# Fitting a minibinder to a SnoaL-like protein

The surface our binder covers is mostly β-sheet, with hydrophobic side chains across its middle and charged and polar groups around the rim. It belongs to a SnoaL-like domain-containing protein from an Actinomycetes bacterium.

Here is the target: MKPLDVMHALLKKVHEKDLDGLMSFLADDCTISQDRNELLVSGKDALREFYKGILDRHSEMKIELADNFTVGSVLAVREINHDMMVDGKPQDVDTVWIYQIVNGKVNLMHVFSPESATRHAIKNA

And here is the starting design, a helical minibinder of 67 residues: MNKEERLKLFFPEALAGIVEAMENGEIDPEDVKIDKEVEKKLKKRLPEAYKRFMKVVEKKIKEKRKQ

A model of the two together, with the target as the first chain:
Amino acid sequence: MKPLDVMHALLKKVHEKDLDGLMSFLADDCTISQDRNELLVSGKDALREFYKGILDRHSEMKIELADNFTVGSVLAVREINHDMMVDGKPQDVDTVWIYQIVNGKVNLMHVFSPESATRHAIKNA
Amino acid sequence: MNKEERLKLFFPEALAGIVEAMENGEIDPEDVKIDKEVEKKLKKRLPEAYKRFMKVVEKKIKEKRKQ
Repeated sequence: MKPLDVMHALLKKVHEKDLDGLMSFLADDCTISQDRNELLVSGKDALREFYKGILDRHSEMKIELADNFTVGSVLAVREINHDMMVDGKPQDVDTVWIYQIVNGKVNLMHVFSPESATRHAIKNA
Repeated sequence: MNKEERLKLFFPEALAGIVEAMENGEIDPEDVKIDKEVEKKLKKRLPEAYKRFMKVVEKKIKEKRKQ
């Protein structure tokens, strides 16, 4: 499967609220990281709790993979979460995620925080 | 926002994210191979961002091969 196809299949499980199905697309040592050297979540037990929390808090998720490109095993995606409740108001939230996908499983998920210094340095170029 | 404006915002952030993951040691730089179609788009639309990205990739590959 191509990296984008894996992410579409994973997203289908998210929309179905199928936690076991979602977890089946994650490598045993999969991580979620943010910015420079900030590890947020590591390993399947922690990832299961993380996604369980997300699925429990959101009665409906409307996630669009709006833009993407792939370089080797690495997929960059602009994800738009439509009508997300932010400060009591629905807003579209878009974020750029970096995924590494090998043999049909996600090894890595990486995201910029809003205050990322790396992100700001690129925009000033 | 139209498609061209979205891509101008997306590509630099996407490239920066890949660089950051490589700098964190999370992605093997030899696994970062740009398809010809993606390369053509990046060279045309964001030539300076593309040049910086490739310099980082090449640097990380050289550093890895010296070990």

Everything we see is computed: the structures are models, and their implications for binding have not been tested by experiment. In each round a script mutates the best design so far, the incumbent, and we compare the two.

## Round 1: E26L and V38L

The binder's Glu26, in a loop, hydrogen-bonds to the target's Ser33 and touches Leu108. Val38, in the binder's second helix, rests on the target's Phe69.

Predicted affinity increases, and both mutations carry forward. Leu26 lies against the target's Asn37, Leu108 and His110, while Leu38 stays on Phe69. Extra nonpolar contact may outweigh the hydrogen bonds lost here and elsewhere, but we cannot credit either mutation alone.

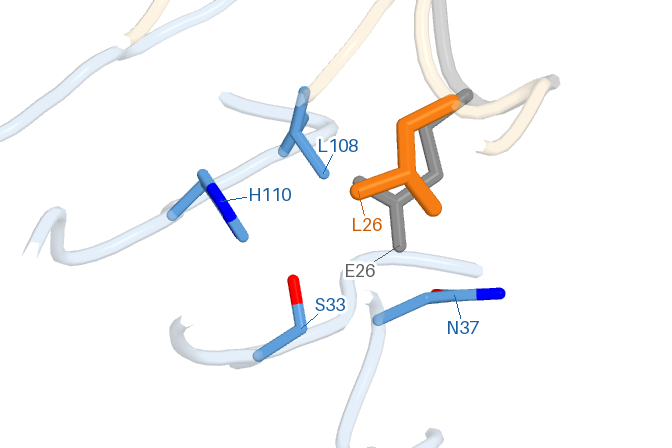
E26L beside the target's Ser33, Asn37, Leu108 and His110, with the old side chain gray, the new one orange and target residues blue. These views use one predicted model apiece and draw its polar contacts as dashes; the text counts only contacts that most of the models share.

## Round 2: F10L

Phe10, in the binder's first helix, nestles among the target's Asp67, Asn68, Phe69, Ala76, Val77, Arg78 and Val96.

Leucine brings a large predicted loss, and the model finds no reliable placement for the binder. The smaller side chain probably cannot fill the ring's space.

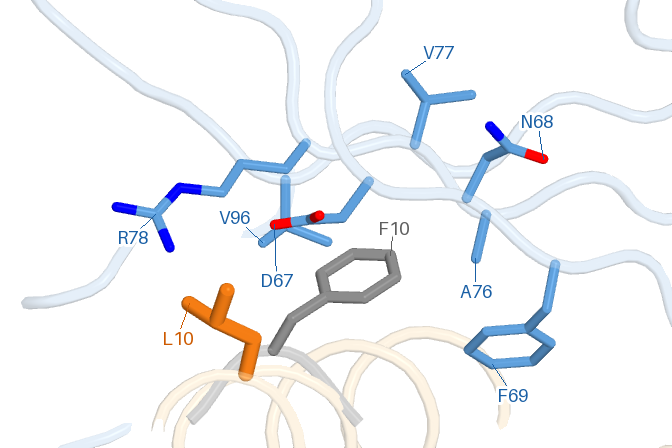
F10L laid onto the earlier design's pose, with target residues including Phe69, Ala76 and Val96.

## Round 3: F10M

Now methionine replaces the same ring, between the target's Phe69 and Val96.

This variant ranks far lower, again without a dependable binding position. A flexible hydrophobic chain seems a poor substitute for a flat, rigid ring.

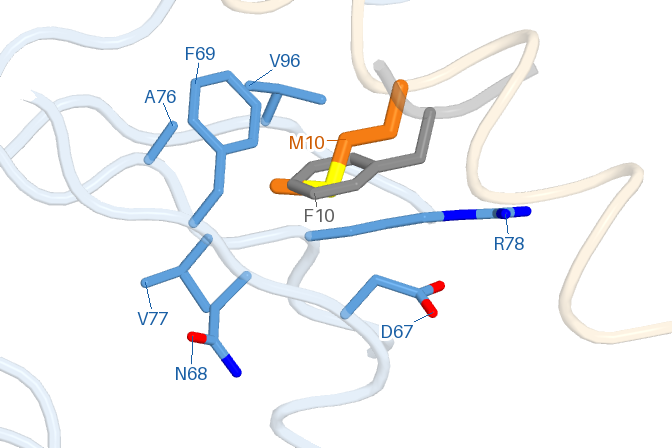
F10M with the target's Asp67, Phe69, Arg78, Val96 and their neighbors.

## Round 4: F10Y and E13W

Phe10 gains a hydroxyl in its pocket. Glu13, a helical turn away and touching the target's Val96 and Phe112, becomes tryptophan.

Predicted binding is sharply reduced. Tyr10 retains only the target's Arg78, while Trp13 meets Val96, Ala117 and His120. The ring appears dislodged, and either mutation could contribute.

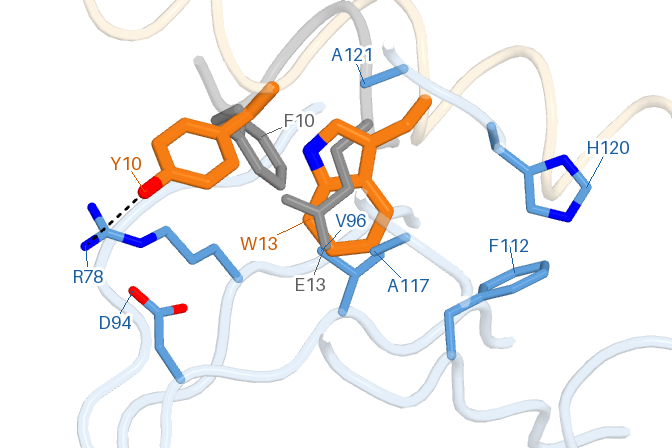
F10Y and E13W with target residues including Arg78, Val96, Ala117 and His120.

## Round 5: L38M

We return to the binder's Leu38, which leans on the target's Phe69.

With methionine, the design is predicted to bind more weakly. Met38 still reaches Phe69, but the first helix loses contacts, including Ile18 with the target's Ile98. Perhaps branched leucine holds the binder's helices in a better arrangement.

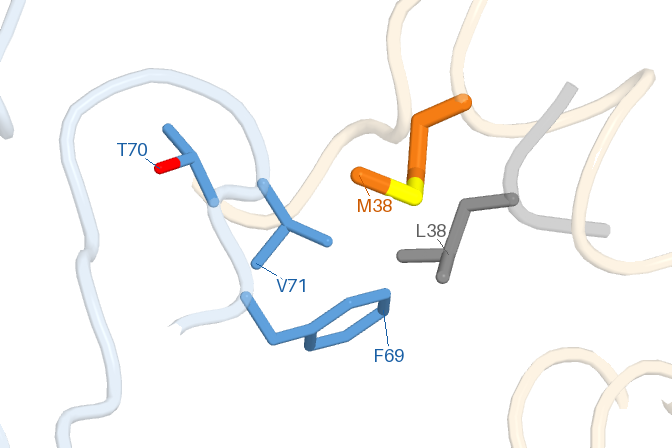
L38M beside the target's Phe69, Thr70 and Val71.

## Round 6: E20S

Glu20, in the binder's first helix, touches the target's Asp35 and Phe112 and hydrogen-bonds to His110.

The result is a predicted gain, so serine joins the incumbent. Ser20 keeps the His110 and Phe112 contacts and hydrogen-bonds to the backbone of Asp35. Removing a negative charge beside that aspartate plausibly helps in this setting.

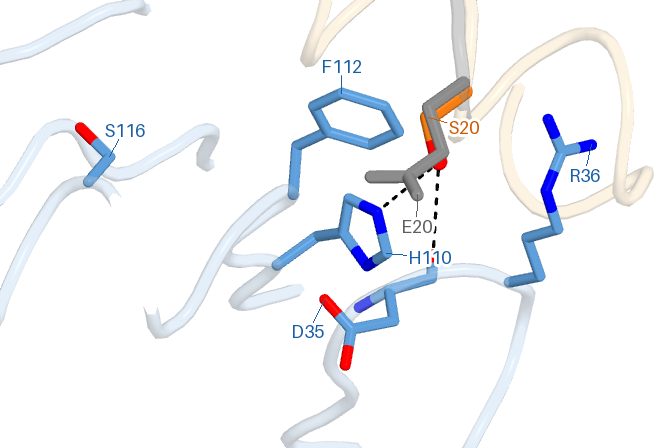
E20S with target residues including Asp35, His110 and Phe112.

## Round 7: F10Y

This time tyrosine comes alone, replacing the binder ring that sits against the target's Phe69, Ala76 and Val77.

Predicted affinity decreases steeply. Tyr10 keeps most of the old contacts and even hydrogen-bonds to the backbone of Ala76, but loses Val77. The likely lesson is that one hydrogen bond need not repay the cost of burying a hydroxyl in a snug pocket.

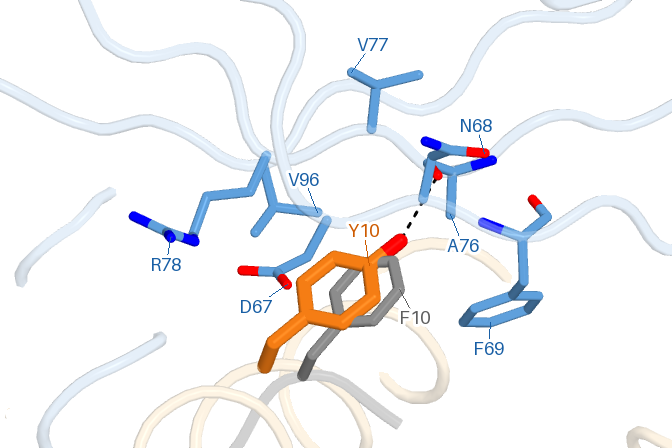
F10Y among target residues including Phe69, Ala76 and Val77.

## Round 8: K33V

The binder's Lys33, in a loop, forms a backbone-to-backbone hydrogen bond with the target's Gly72.

Predicted binding is essentially unchanged, and the incumbent keeps lysine. Val33 makes the same bond, which presumably explains why the side chain matters little.

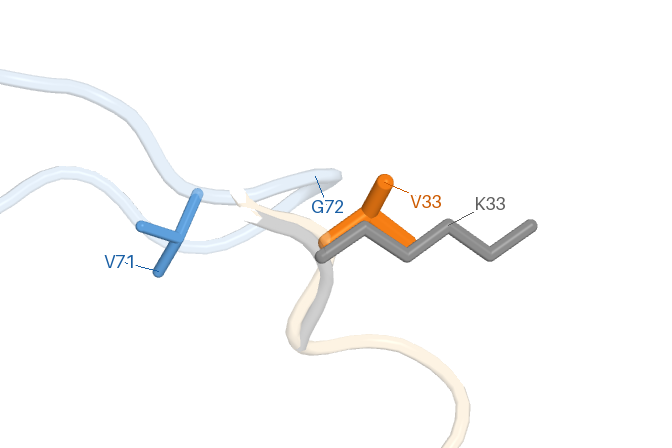
K33V beside the target's Val71 and Gly72.

## Round 9: R6N and A14L

Both positions lie in the binder's first helix. Arg6 forms a salt bridge with the target's Asp67, and Ala14 touches Phe69.

The pair ranks much lower. Asn6 offers Asp67 a hydrogen bond instead, and Leu14 reaches Phe69, Ala76 and Val77. The binder shifts, and its Phe10 loses the target's Asn68, Phe69 and Ala76. Leucine may be crowding out the ring, though the missing salt bridge could matter too.

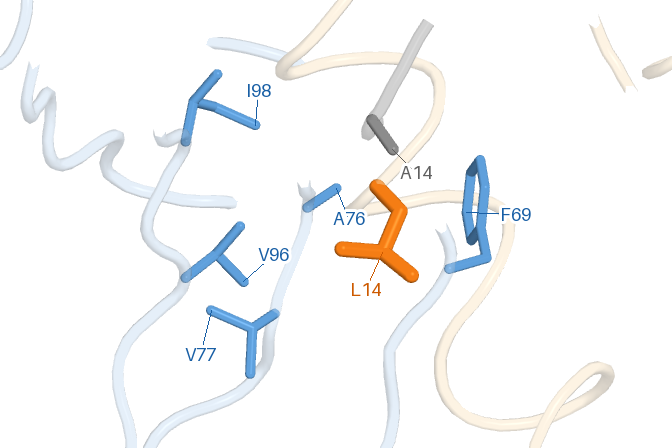
A14L with target residues including Phe69, Ala76 and Val77.

## Round 10: F10W and L38Y

Here we enlarge two binder residues that touch the target's Phe69: Phe10 in the pocket and Leu38 on the second helix.

The predicted loss is large, and no trustworthy pose emerges. Excess bulk is a reasonable guess, but we cannot say at which position.

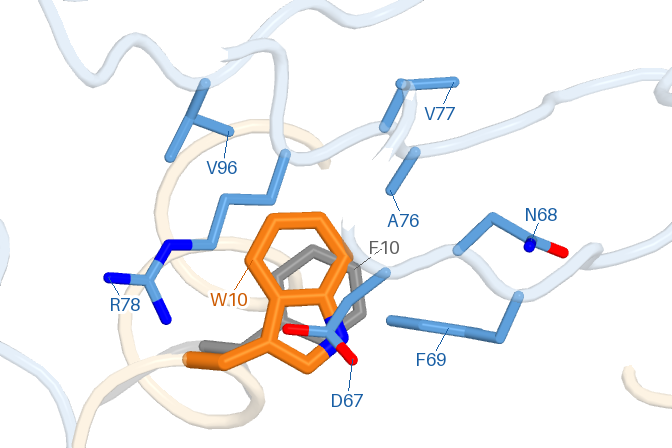
F10W with target residues including Phe69, Ala76, Arg78 and Val96.

## Round 11: A21L and L46V

Ala21, in the binder's first helix, touches the target's His110. Leu46 sits in a loop with no consistent target contact.

This design is predicted to bind more tightly and becomes the incumbent, with both mutations. Leu21 keeps His110 and reaches the target's Ile98, while Val46 makes no lasting contact. The binder's Ser20 loses its hydrogen bonds, and its Asn24 gains one to the backbone of the target's Arg36. Better hydrophobic filling at position 21 is plausible, though never tested separately.

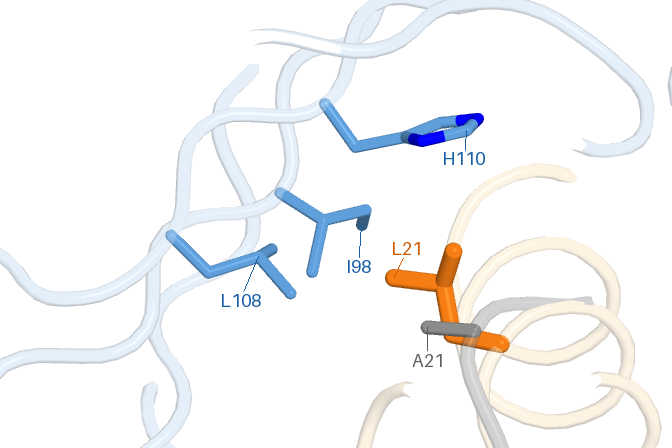
A21L beside the target's Ile98, Leu108 and His110.

## Round 12: S20E

The binder's Ser20 now only grazes the target's Asp35, Arg36 and Phe112, and we put glutamate back.

Predicted affinity holds about level, so serine stays. Glu20 hydrogen-bonds to the target's Thr118 and no longer presses on Asp35. Serine's earlier advantage apparently depended on its surroundings.

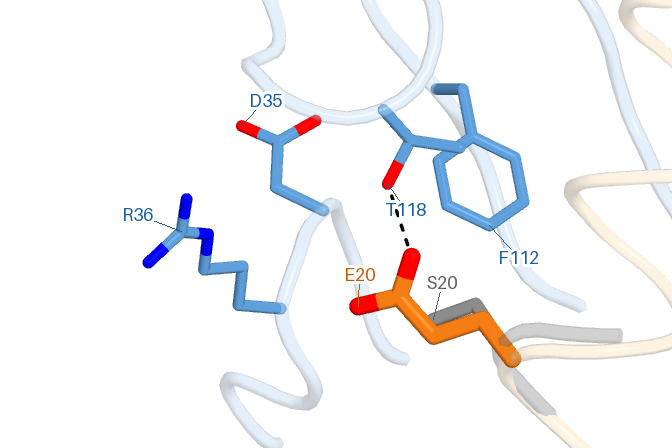
S20E with the target's Asp35, Arg36, Phe112 and Thr118.

## Round 13: F10M and R52K

Methionine again replaces the binder's Phe10 in its pocket. Arg52, in the third helix and without a steady target partner, becomes lysine.

Predicted binding is reduced. Met10 occupies the pocket but misses the target's Asn68 and Val96, and Lys52 finds no regular partner. The binder's Leu15 and Ile18 also leave the target's Phe69. Incomplete filling would fit what we saw with methionine alone.

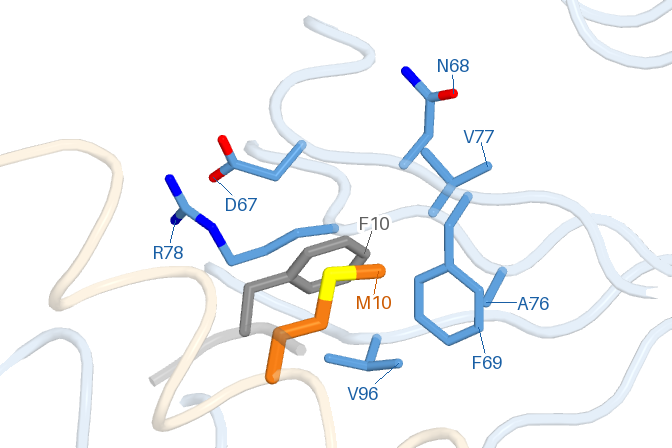
F10M among target residues including Asn68, Phe69 and Val96.

## Round 14: E13V and N24D

The binder's Glu13 forms a salt bridge with the target's Arg119 and touches Val96 and Ile122. Its Asn24 hydrogen-bonds to the backbone of the target's Arg36 and rests on Asn37.

Together these mutations give a predicted loss. Val13 contacts the target's Val96, Phe112, Ala117, His120 and Ala121, and Asp24 hydrogen-bonds to Asn37. The new contacts may not make up for the salt bridge and backbone bond, though we cannot separate the two effects.

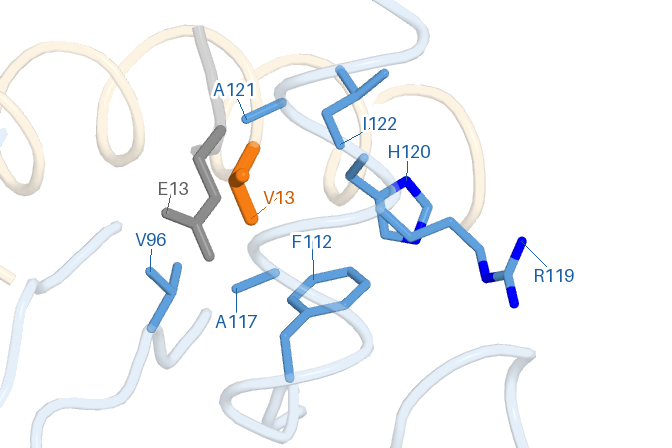
E13V with target residues including Val96, Phe112 and Arg119.

## Round 15: F10L and L26V

We shrink two binder residues: Phe10 in the pocket, and Leu26, which now just brushes the target's Ser33, Asn37, Gln100, Leu108 and His110.

The variant ranks lower. Val26 settles on the target's Leu108. Leu10 touches Asp67, Phe69, Val96 and Thr118, but misses Asn68, Ala76, Val77 and Arg78. An underfilled pocket is again the suspect, with valine's share unknown.

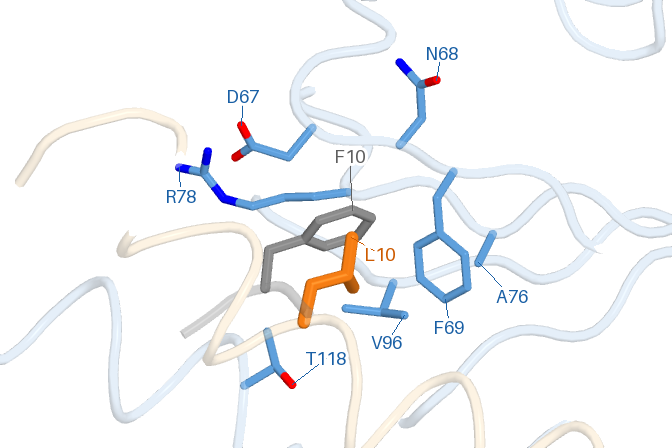
F10L with target residues including Phe69, Ala76, Val96 and Thr118.

## Round 16: F11E

Phe11, in the binder's first helix, lies against the target's Phe69. Glutamate swaps its ring for a charged chain.

Predicted binding is improved, and the mutation is kept. Glu11 still touches Phe69, while the binder's Arg6 loses packing against the target's Asp67 and Arg78 but retains its salt bridge. These contacts do not explain the gain.

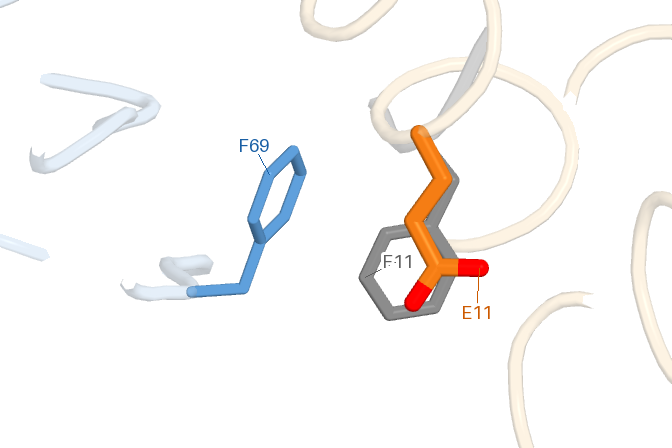
F11E beside the target's Phe69.

## Round 17: K33V

We revisit the binder's Lys33, whose backbone still pairs with the target's Gly72.

There is no clear predicted gain or loss, and lysine remains. Val33 preserves the bond, again suggesting that the backbone does the work here.

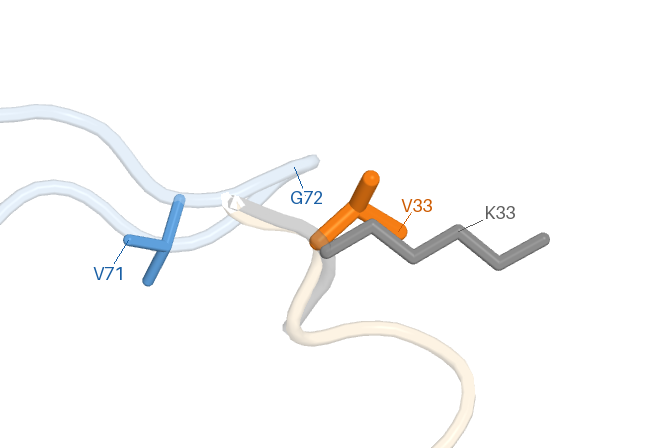
K33V with the target's Val71 and Gly72.

## What this target wants

The best design comes from round 16. It carries F11E, E20S, A21L, E26L, V38L and L46V, and it ranks far above the start, with a confidently predicted interface.

Here is its sequence: MNKEERLKLFEPEALAGIVSLMENGLIDPEDVKIDKELEKKLKKRVPEAYKRFMKVVEKKIKEKRKQ

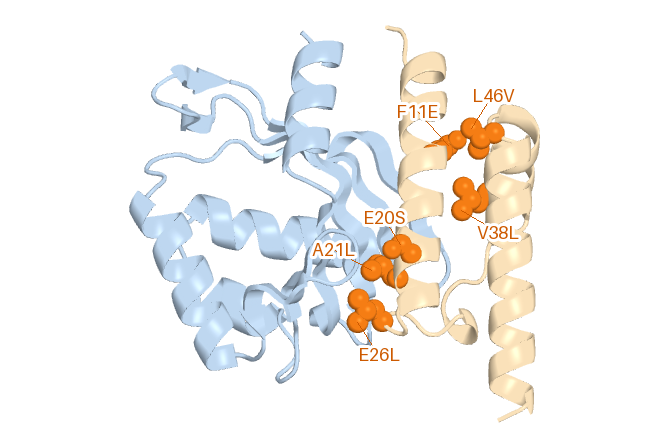
The final complex, with the target pale blue, the binder pale orange and side chains that differ from the start as orange spheres.

Above all, the predictions favor phenylalanine at binder position 10, in the pocket lined by the target's Phe69, Ala76, Val77, Arg78 and Val96. Leucine, methionine and tyrosine each rank far lower on their own, as does tryptophan in a paired change.

Around that anchor, they favor aliphatic side chains. The binder's Ile18 and Leu21 cover the target's Ile98, its Ile27, Val32 and Ile34 cover the patch at Val71 and Val74, and its Leu38 meets Phe69, where methionine does less well. Leucines at positions 21 and 26 each arrive in a favorable pair. Position 11 does better with glutamate than with a ring.

At the rim, the favored design keeps salt bridges from its Arg6 and Glu13 to the target's Asp67 and Arg119, and hydrogen bonds from its Asn24 and Lys33 to the target's backbone. Position 33 tolerates lysine or valine, and position 20 ends up accepting serine or glutamate. On the evidence of paired mutations, the predictions argue against giving up the salt bridges, adding bulk at position 14, or otherwise unseating the binder's Phe10.